# Substitutions in a nanobody against a DUF1795 protein

The target was a DUF1795 domain-containing protein from Saccharophagus degradans: MLRLLGLCIFIAFSPLCWGEPIALADGLMLDAEVAQKHKLTIKMEKVDTFGGLETLVGRVNGRLAYFVSAVPIDQPARKSVLWQRLSAELKRNSDQKRYTLLREGTVASEHAFDVEYKVVDYTQAGTRKIQIYYLLDASKSSYWVTATTVVVPELHATLARTNLLVSLLRPASP

The starting binder was a nanobody (VHH): DVQLQESGGGLVQAGGSLRLSCAASGSIDDIFVMGWWRQAPGKEREFVARILNTGSIKLADSVKGRFTISIDSAENTLALQMNRLKPEDTAVYYCFAYVGLDYWGQGTQVTVSS

The two are predicted to dock like this:
Amino acid sequence: MLRLLGLCIFIAFSPLCWGEPIALADGLMLDAEVAQKHKLTIKMEKVDTFGGLETLVGRVNGRLAYFVSAVPIDQPARKSVLWQRLSAELKRNSDQKRYTLLREGTVASEHAFDVEYKVVDYTQAGTRKIQIYYLLDASKSSYWVTATTVVVPELHATLARTNLLVSLLRPASP
Amino acid sequence: DVQLQESGGGLVQAGGSLRLSCAASGSIDDIFVMGWWRQAPGKEREFVARILNTGSIKLADSVKGRFTISIDSAENTLALQMNRLKPEDTAVYYCFAYVGLDYWGQGTQVTVSS
Repeated sequence: MLRLLGLCIFIAFSPLCWGEPIALADGLMLDAEVAQKHKLTIKMEKVDTFGGLETLVGRVNGRLAYFVSAVPIDQPARKSVLWQRLSAELKRNSDQKRYTLLREGTVASEHAFDVEYKVVDYTQAGTRKIQIYYLLDASKSSYWVTATTVVVPELHATLARTNLLVSLLRPASP
Repeated sequence: DVQLQESGGGLVQAGGSLRLSCAASGSIDDIFVMGWWRQAPGKEREFVARILNTGSIKLADSVKGRFTISIDSAENTLALQMNRLKPEDTAVYYCFAYVGLDYWGQGTQVTVSS
């Protein structure tokens, strides 16, 4: 049967017409077609960072550019407490017991999230890390999202891409 | 500060069982992710199991039905129960924790003889 007003012609269609959503965490999704429309080249890959979480790998011109992962937050978000805990952990566990706050701001979500972020620069075990931390907060769900940039000289371009990616994240169901 | 101390590794016959434990120095309820990775000689580190602070569990396909991961909040420990062990389970097992940064234990050797 053809659907004349449907989204797709119904002939053995399945994920090809809809694009499979990418599950970044329990209840947090990214529509692959929407990401592609915005020229984000991303794929879920296994990496041994982020505590063994599912990780999105972002590429630019075929080159590895950034990693993104997310964790659900099990509480009404106390954003100041979460930021204070991050600051304490970075100071305690970085070389020289310090880090640099490079930038902070907000992201205008395409969905119902309040999004704050901080970009930090620190060294751990001799390795320099530029981390972008996001708090995604909505009335019934919150997420801690972390992005790691691979290309430090292009930080502004990478931050723009990770902010765009985060702006497109949505709840898995209304 | 999160410090991780593994225990429970050792030598066991194929088909046997071991229980690994990981003691955490901070409150385990404040940790976003805890879990286990393993590394066999000459191989890359491989995911085994993790549990989120929400209680959500994920196991690698190679260990489903044989391994169980759990948290004991009263003892502030993460456990990995390993049943029906096979020689291919031989590896160093690492406890890990994620609180915005990665923390790794020192590892504990598990050796499964045939």

The site included a helical face of the target (R85, L86, E89, L90, N93), neighboring strands (V71, P72, Y122, Q124, Y133, W144, T146) and a loop running from K46 to E54. Residues are numbered sequentially along each chain, not by an antibody scheme.

None of these binders was made or assayed, so every structure and outcome here is a computed prediction. Each variant was built on the best design so far, called the template, and compared with it.

Variant 1. Y103→W, in the binder's CDR3, ranked lower than the starting design. The tyrosine had hydrogen-bonded to target E89 and N93 while resting against N93. Tryptophan is bulkier and lacks the hydroxyl, which may have made it a poor partner for these polar residues, but the variant could not be placed reliably on the target. Y103 stayed.

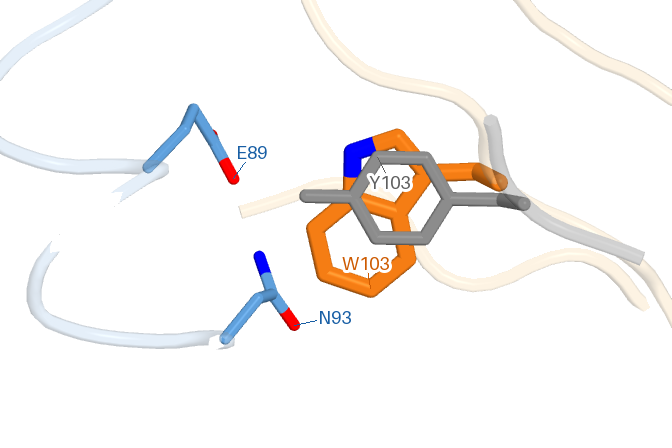
Y103→W beside target E89 and N93, with the old side chain in gray, the new one in orange and target residues in blue. Throughout, dashed lines are the polar contacts of just the one model drawn; the description keeps to bonds found in a majority of the models.

Variant 2. N53→L, in CDR2, was computed to be favorable and was carried forward. The asparagine had only grazed target P72 and D74, and the leucine made no consistent contact, so local interactions did not explain the gain. Elsewhere, binder D1 gained a hydrogen bond to target N93, binder D30 a salt bridge to R85, and binder F32 a contact with I73, suggesting an indirect effect.

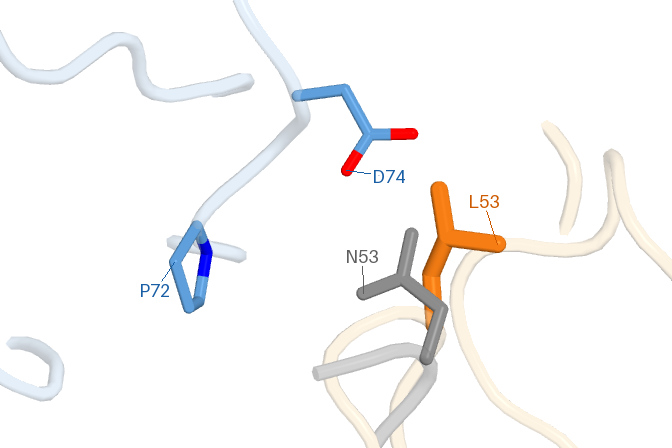
N53→L with target P72 and D74.

Variant 3. F32→I in CDR1, T54→L in CDR2 and L101→M in CDR3 together ranked far lower. In the template, binder F32 lay against target V71, I73, L82 and W144, T54 against P72, and L101 against E89, L90, N93 and Y122. The variant had no dependable binding geometry. With all these contacts altered at once, no single substitution could be blamed, and none was kept.

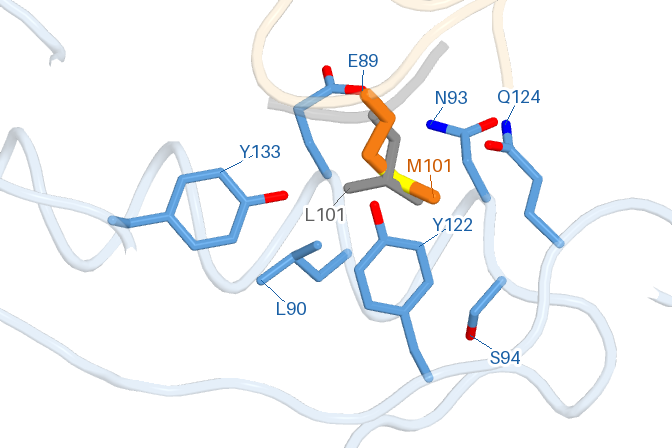
L101→M amid target E89, L90, N93, Y122 and their neighbors.

Variant 4. With G100→F in CDR3, the design ranked higher and became the template. Glycine had offered just a backbone hydrogen bond to target Y133. Phenylalanine preserved that bond and set its ring against R85, L86, E89 and W144. It probably filled open space between helix and strands, enough to outweigh losses that included the salt bridge from binder D30 to target R85.

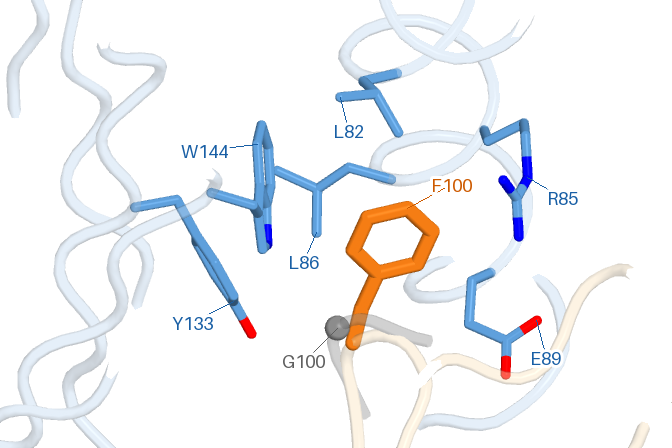
G100→F among target L82, R85, L86, E89, Y133 and W144.

Variant 5. Next door in CDR3, V99→N was also computed to be favorable. Valine had hardly reached target R85 and E89, whereas asparagine formed a hydrogen bond to R85. An amide can both donate and accept hydrogen bonds, so it likely suited these charged neighbors better than a hydrocarbon did. N99 joined the template.

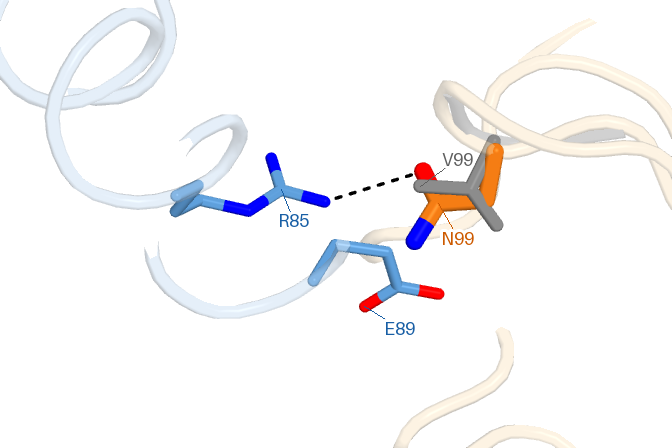
V99→N beside target R85 and E89.

Variant 6. The combination of F32→M in CDR1 with F96→L and Y98→W in CDR3 ranked higher, and all three were retained. Binder M32 kept the contacts with target V71 and W144 but gave up L82, and L96 met G51 as phenylalanine had. W98 stayed against target F50 and V71, lost L53, and replaced a hydrogen bond to T146 with packing.

The surroundings shifted too. Binder R45 gained a salt bridge to target D48 and binder V2 a backbone hydrogen bond to N93, while binder D29 and D30 lost backbone bonds to R78 and R85. The gain could only be assigned to the set as a whole.

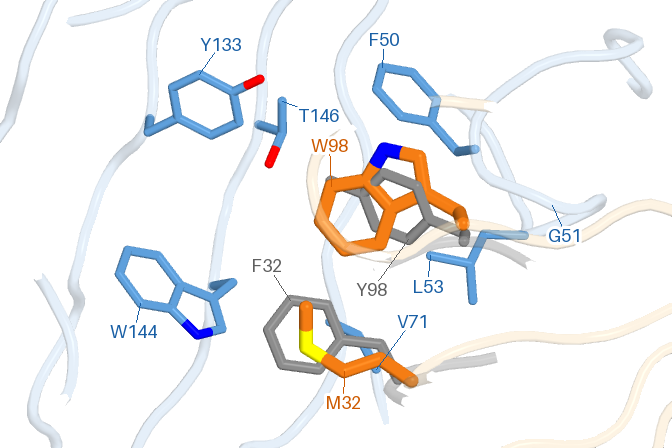
Y98→W and F32→M with target residues including F50, V71, W144 and T146.

Variant 7. F100→V, in CDR3, was computed to be strongly unfavorable, and F100 remained. The ring had spanned target R85, L86, E89, Y133 and W144, and with valine no trustworthy complex emerged. A short, branched side chain presumably could not cover the same space, even though it was hydrophobic.

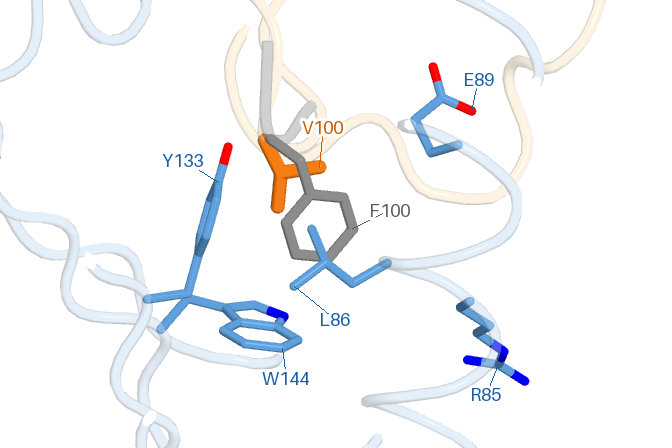
F100→V among target R85, L86, E89, Y133 and W144.

Variant 8. K58→S, in CDR2, left the ranking essentially unchanged. Lysine had rested against target E54 in the template, and serine hydrogen-bonded to the same residue, while a few other contacts came and went. A positive charge here therefore seemed dispensable. The template kept K58.

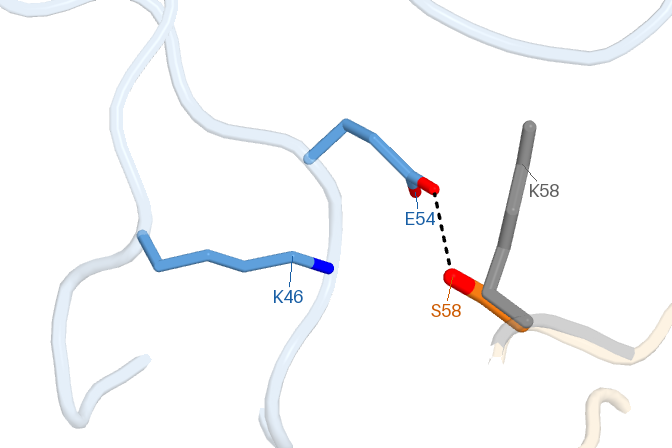
K58→S near target K46 and E54.

Variant 9. L53→W, in CDR2, ranked about level with the template and was not adopted. By now the binder's leucine lay against target D74. Tryptophan reached V71, I73 and R78, hydrogen-bonded to the P72 backbone, and used its own backbone to bond to R78. Losses elsewhere, including the bond from binder V2 to target N93, may have offset these additions. A richer set of local contacts did not mean a better design.

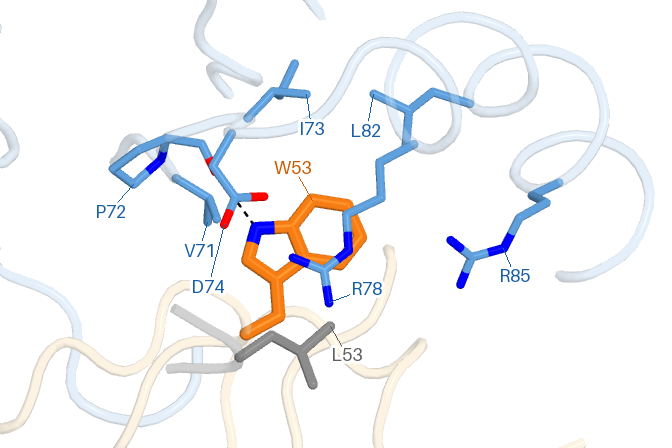
L53→W with target residues including V71, P72, I73, D74 and R78.

Variant 10. L53→S, at the same CDR2 position, likewise made no real difference, so leucine stayed. Serine only brushed target D74. Since small polar, aliphatic and large aromatic side chains all fared alike in this template, the contact with D74 probably contributed little. That also argued against crediting hydrophobicity for the gain in variant 2.

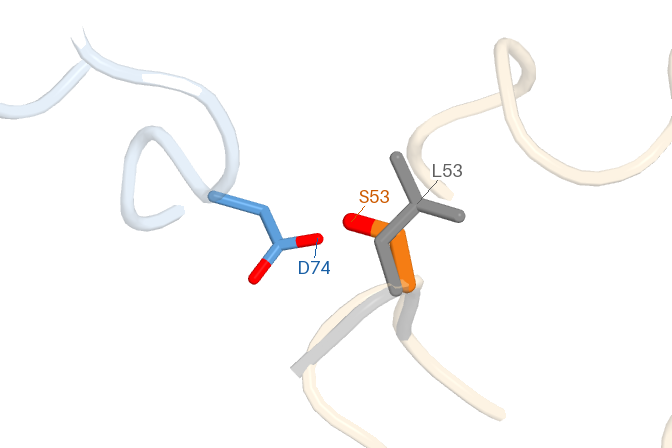
L53→S beside target D74.

Variant 11. L52→Y, in CDR2, ranked lower and was dropped. Leucine had contacted target V71, whereas tyrosine lay against target L53 and P72. Binder R50 lost both its contact with target G52 and its salt bridge to E54, although binder K58 picked up a bridge to E54 and S56 a hydrogen bond to D26. The larger ring may have pushed CDR2 into a less suitable arrangement.

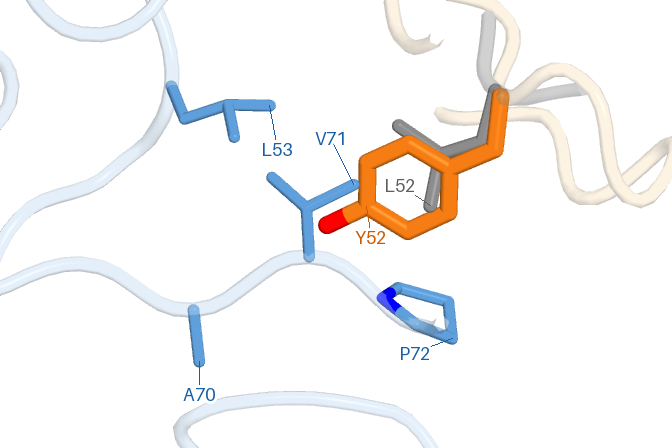
L52→Y with target L53, A70, V71 and P72.

Variant 12. Substituting N99→L in CDR3 sent the design far down the ranking, and N99 was retained. In this template the asparagine's partner was target E89, which it both hydrogen-bonded to and lay against. Leucine scarcely met E89, and binder D1 and V2 lost their backbone bonds to target N93. Together with the earlier valine, this suggested that the position needed a polar group facing the charged helix.

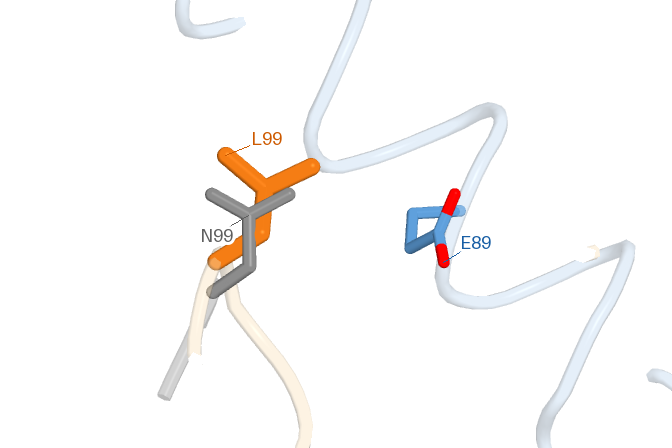
N99→L beside target E89.

Variant 13. L101→Y, in CDR3, was computed to be highly unfavorable. Leucine had nestled among target E89, L90, N93, Y122 and Q124. Tyrosine kept only N93 and Q124, and the binder's N-terminal bonds to N93 disappeared again. The long, rigid ring probably could not settle into the recess that leucine occupied. The template kept L101.

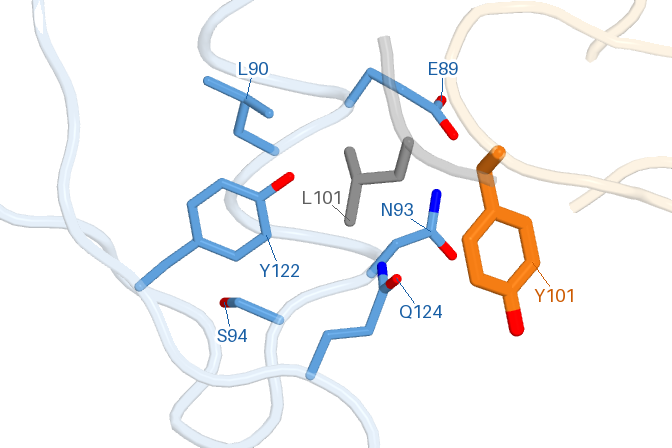
L101→Y amid target E89, L90, N93, S94, Y122 and Q124.

Variant 14. F100→N, in CDR3, ranked far below the template and was discarded. Asparagine maintained the backbone hydrogen bond to target Y133 and still touched L86, Y133 and W144, but no longer reached R85 or E89. The salt bridge from binder R45 to target D48 was also lost. As with valine, a smaller side chain seemed unable to replace the ring, and here a polar amide also faced largely nonpolar neighbors.

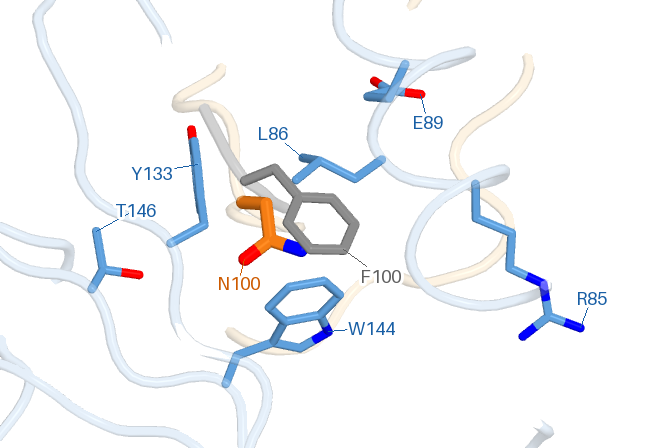
F100→N among target R85, L86, E89, Y133, W144 and T146.

Variant 15. L96→W, in CDR3, was computed to be unfavorable, so L96 stayed. Both side chains lay against target G51, and that contact alone did not explain the drop. Nearby, binder V33 lost its contact with target G51, W37 with D48, and L52 with V71. The bulky indole may have disturbed the fit around the target loop.

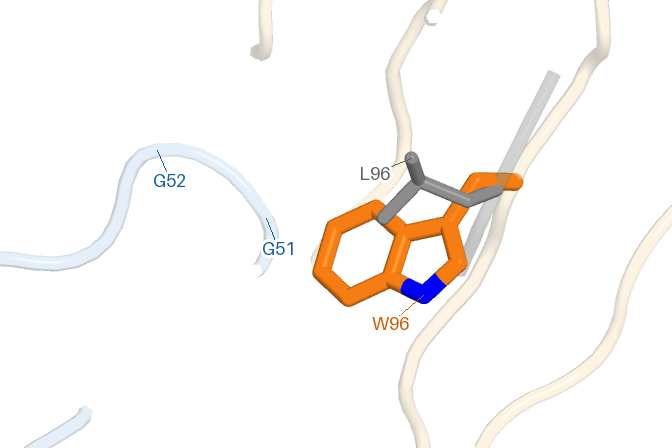
L96→W next to target G51 and G52.

The best design was variant 6, which carried F32→M, N53→L, F96→L, Y98→W, V99→N and G100→F. It ranked far higher than the starting nanobody, and its interface was predicted with confidence.

Its sequence was: DVQLQESGGGLVQAGGSLRLSCAASGSIDDIMVMGWWRQAPGKEREFVARILLTGSIKLADSVKGRFTISIDSAENTLALQMNRLKPEDTAVYYCLAWNFLDYWGQGTQVTVSS

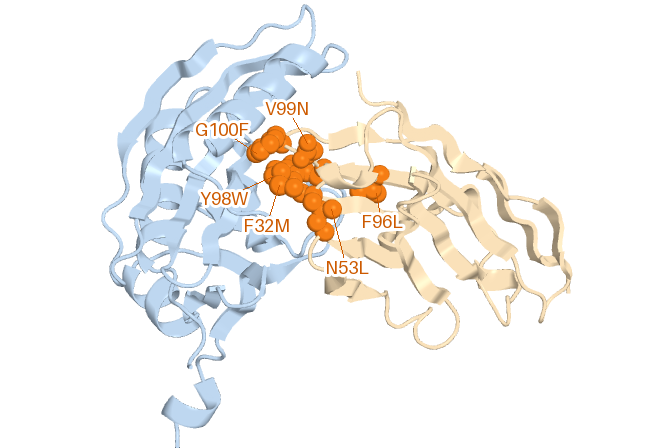
The final complex, with the target in pale blue, the binder in pale orange and side chains that differ from the start as orange spheres.

For this target, the predictions favored an interface centered on CDR3. They called for an aromatic ring at binder position 100, between the target's helix and Y133 and W144, and a leucine at 101 beside target L90 and Y122. They also favored polar groups facing the helix, with binder N99 bonding to target E89 and binder Y103 to E89 and N93. Binder M32, L96 and W98 provided packing around target F50, G51, V71 and W144, though they were favored only as a group. Binder positions 53 and 58 tolerated quite different side chains.

The substitutions to avoid, by these predictions, were valine or asparagine in place of F100, aliphatic side chains at 99, and larger aromatics in place of the binder's L52, L96, L101 or Y103.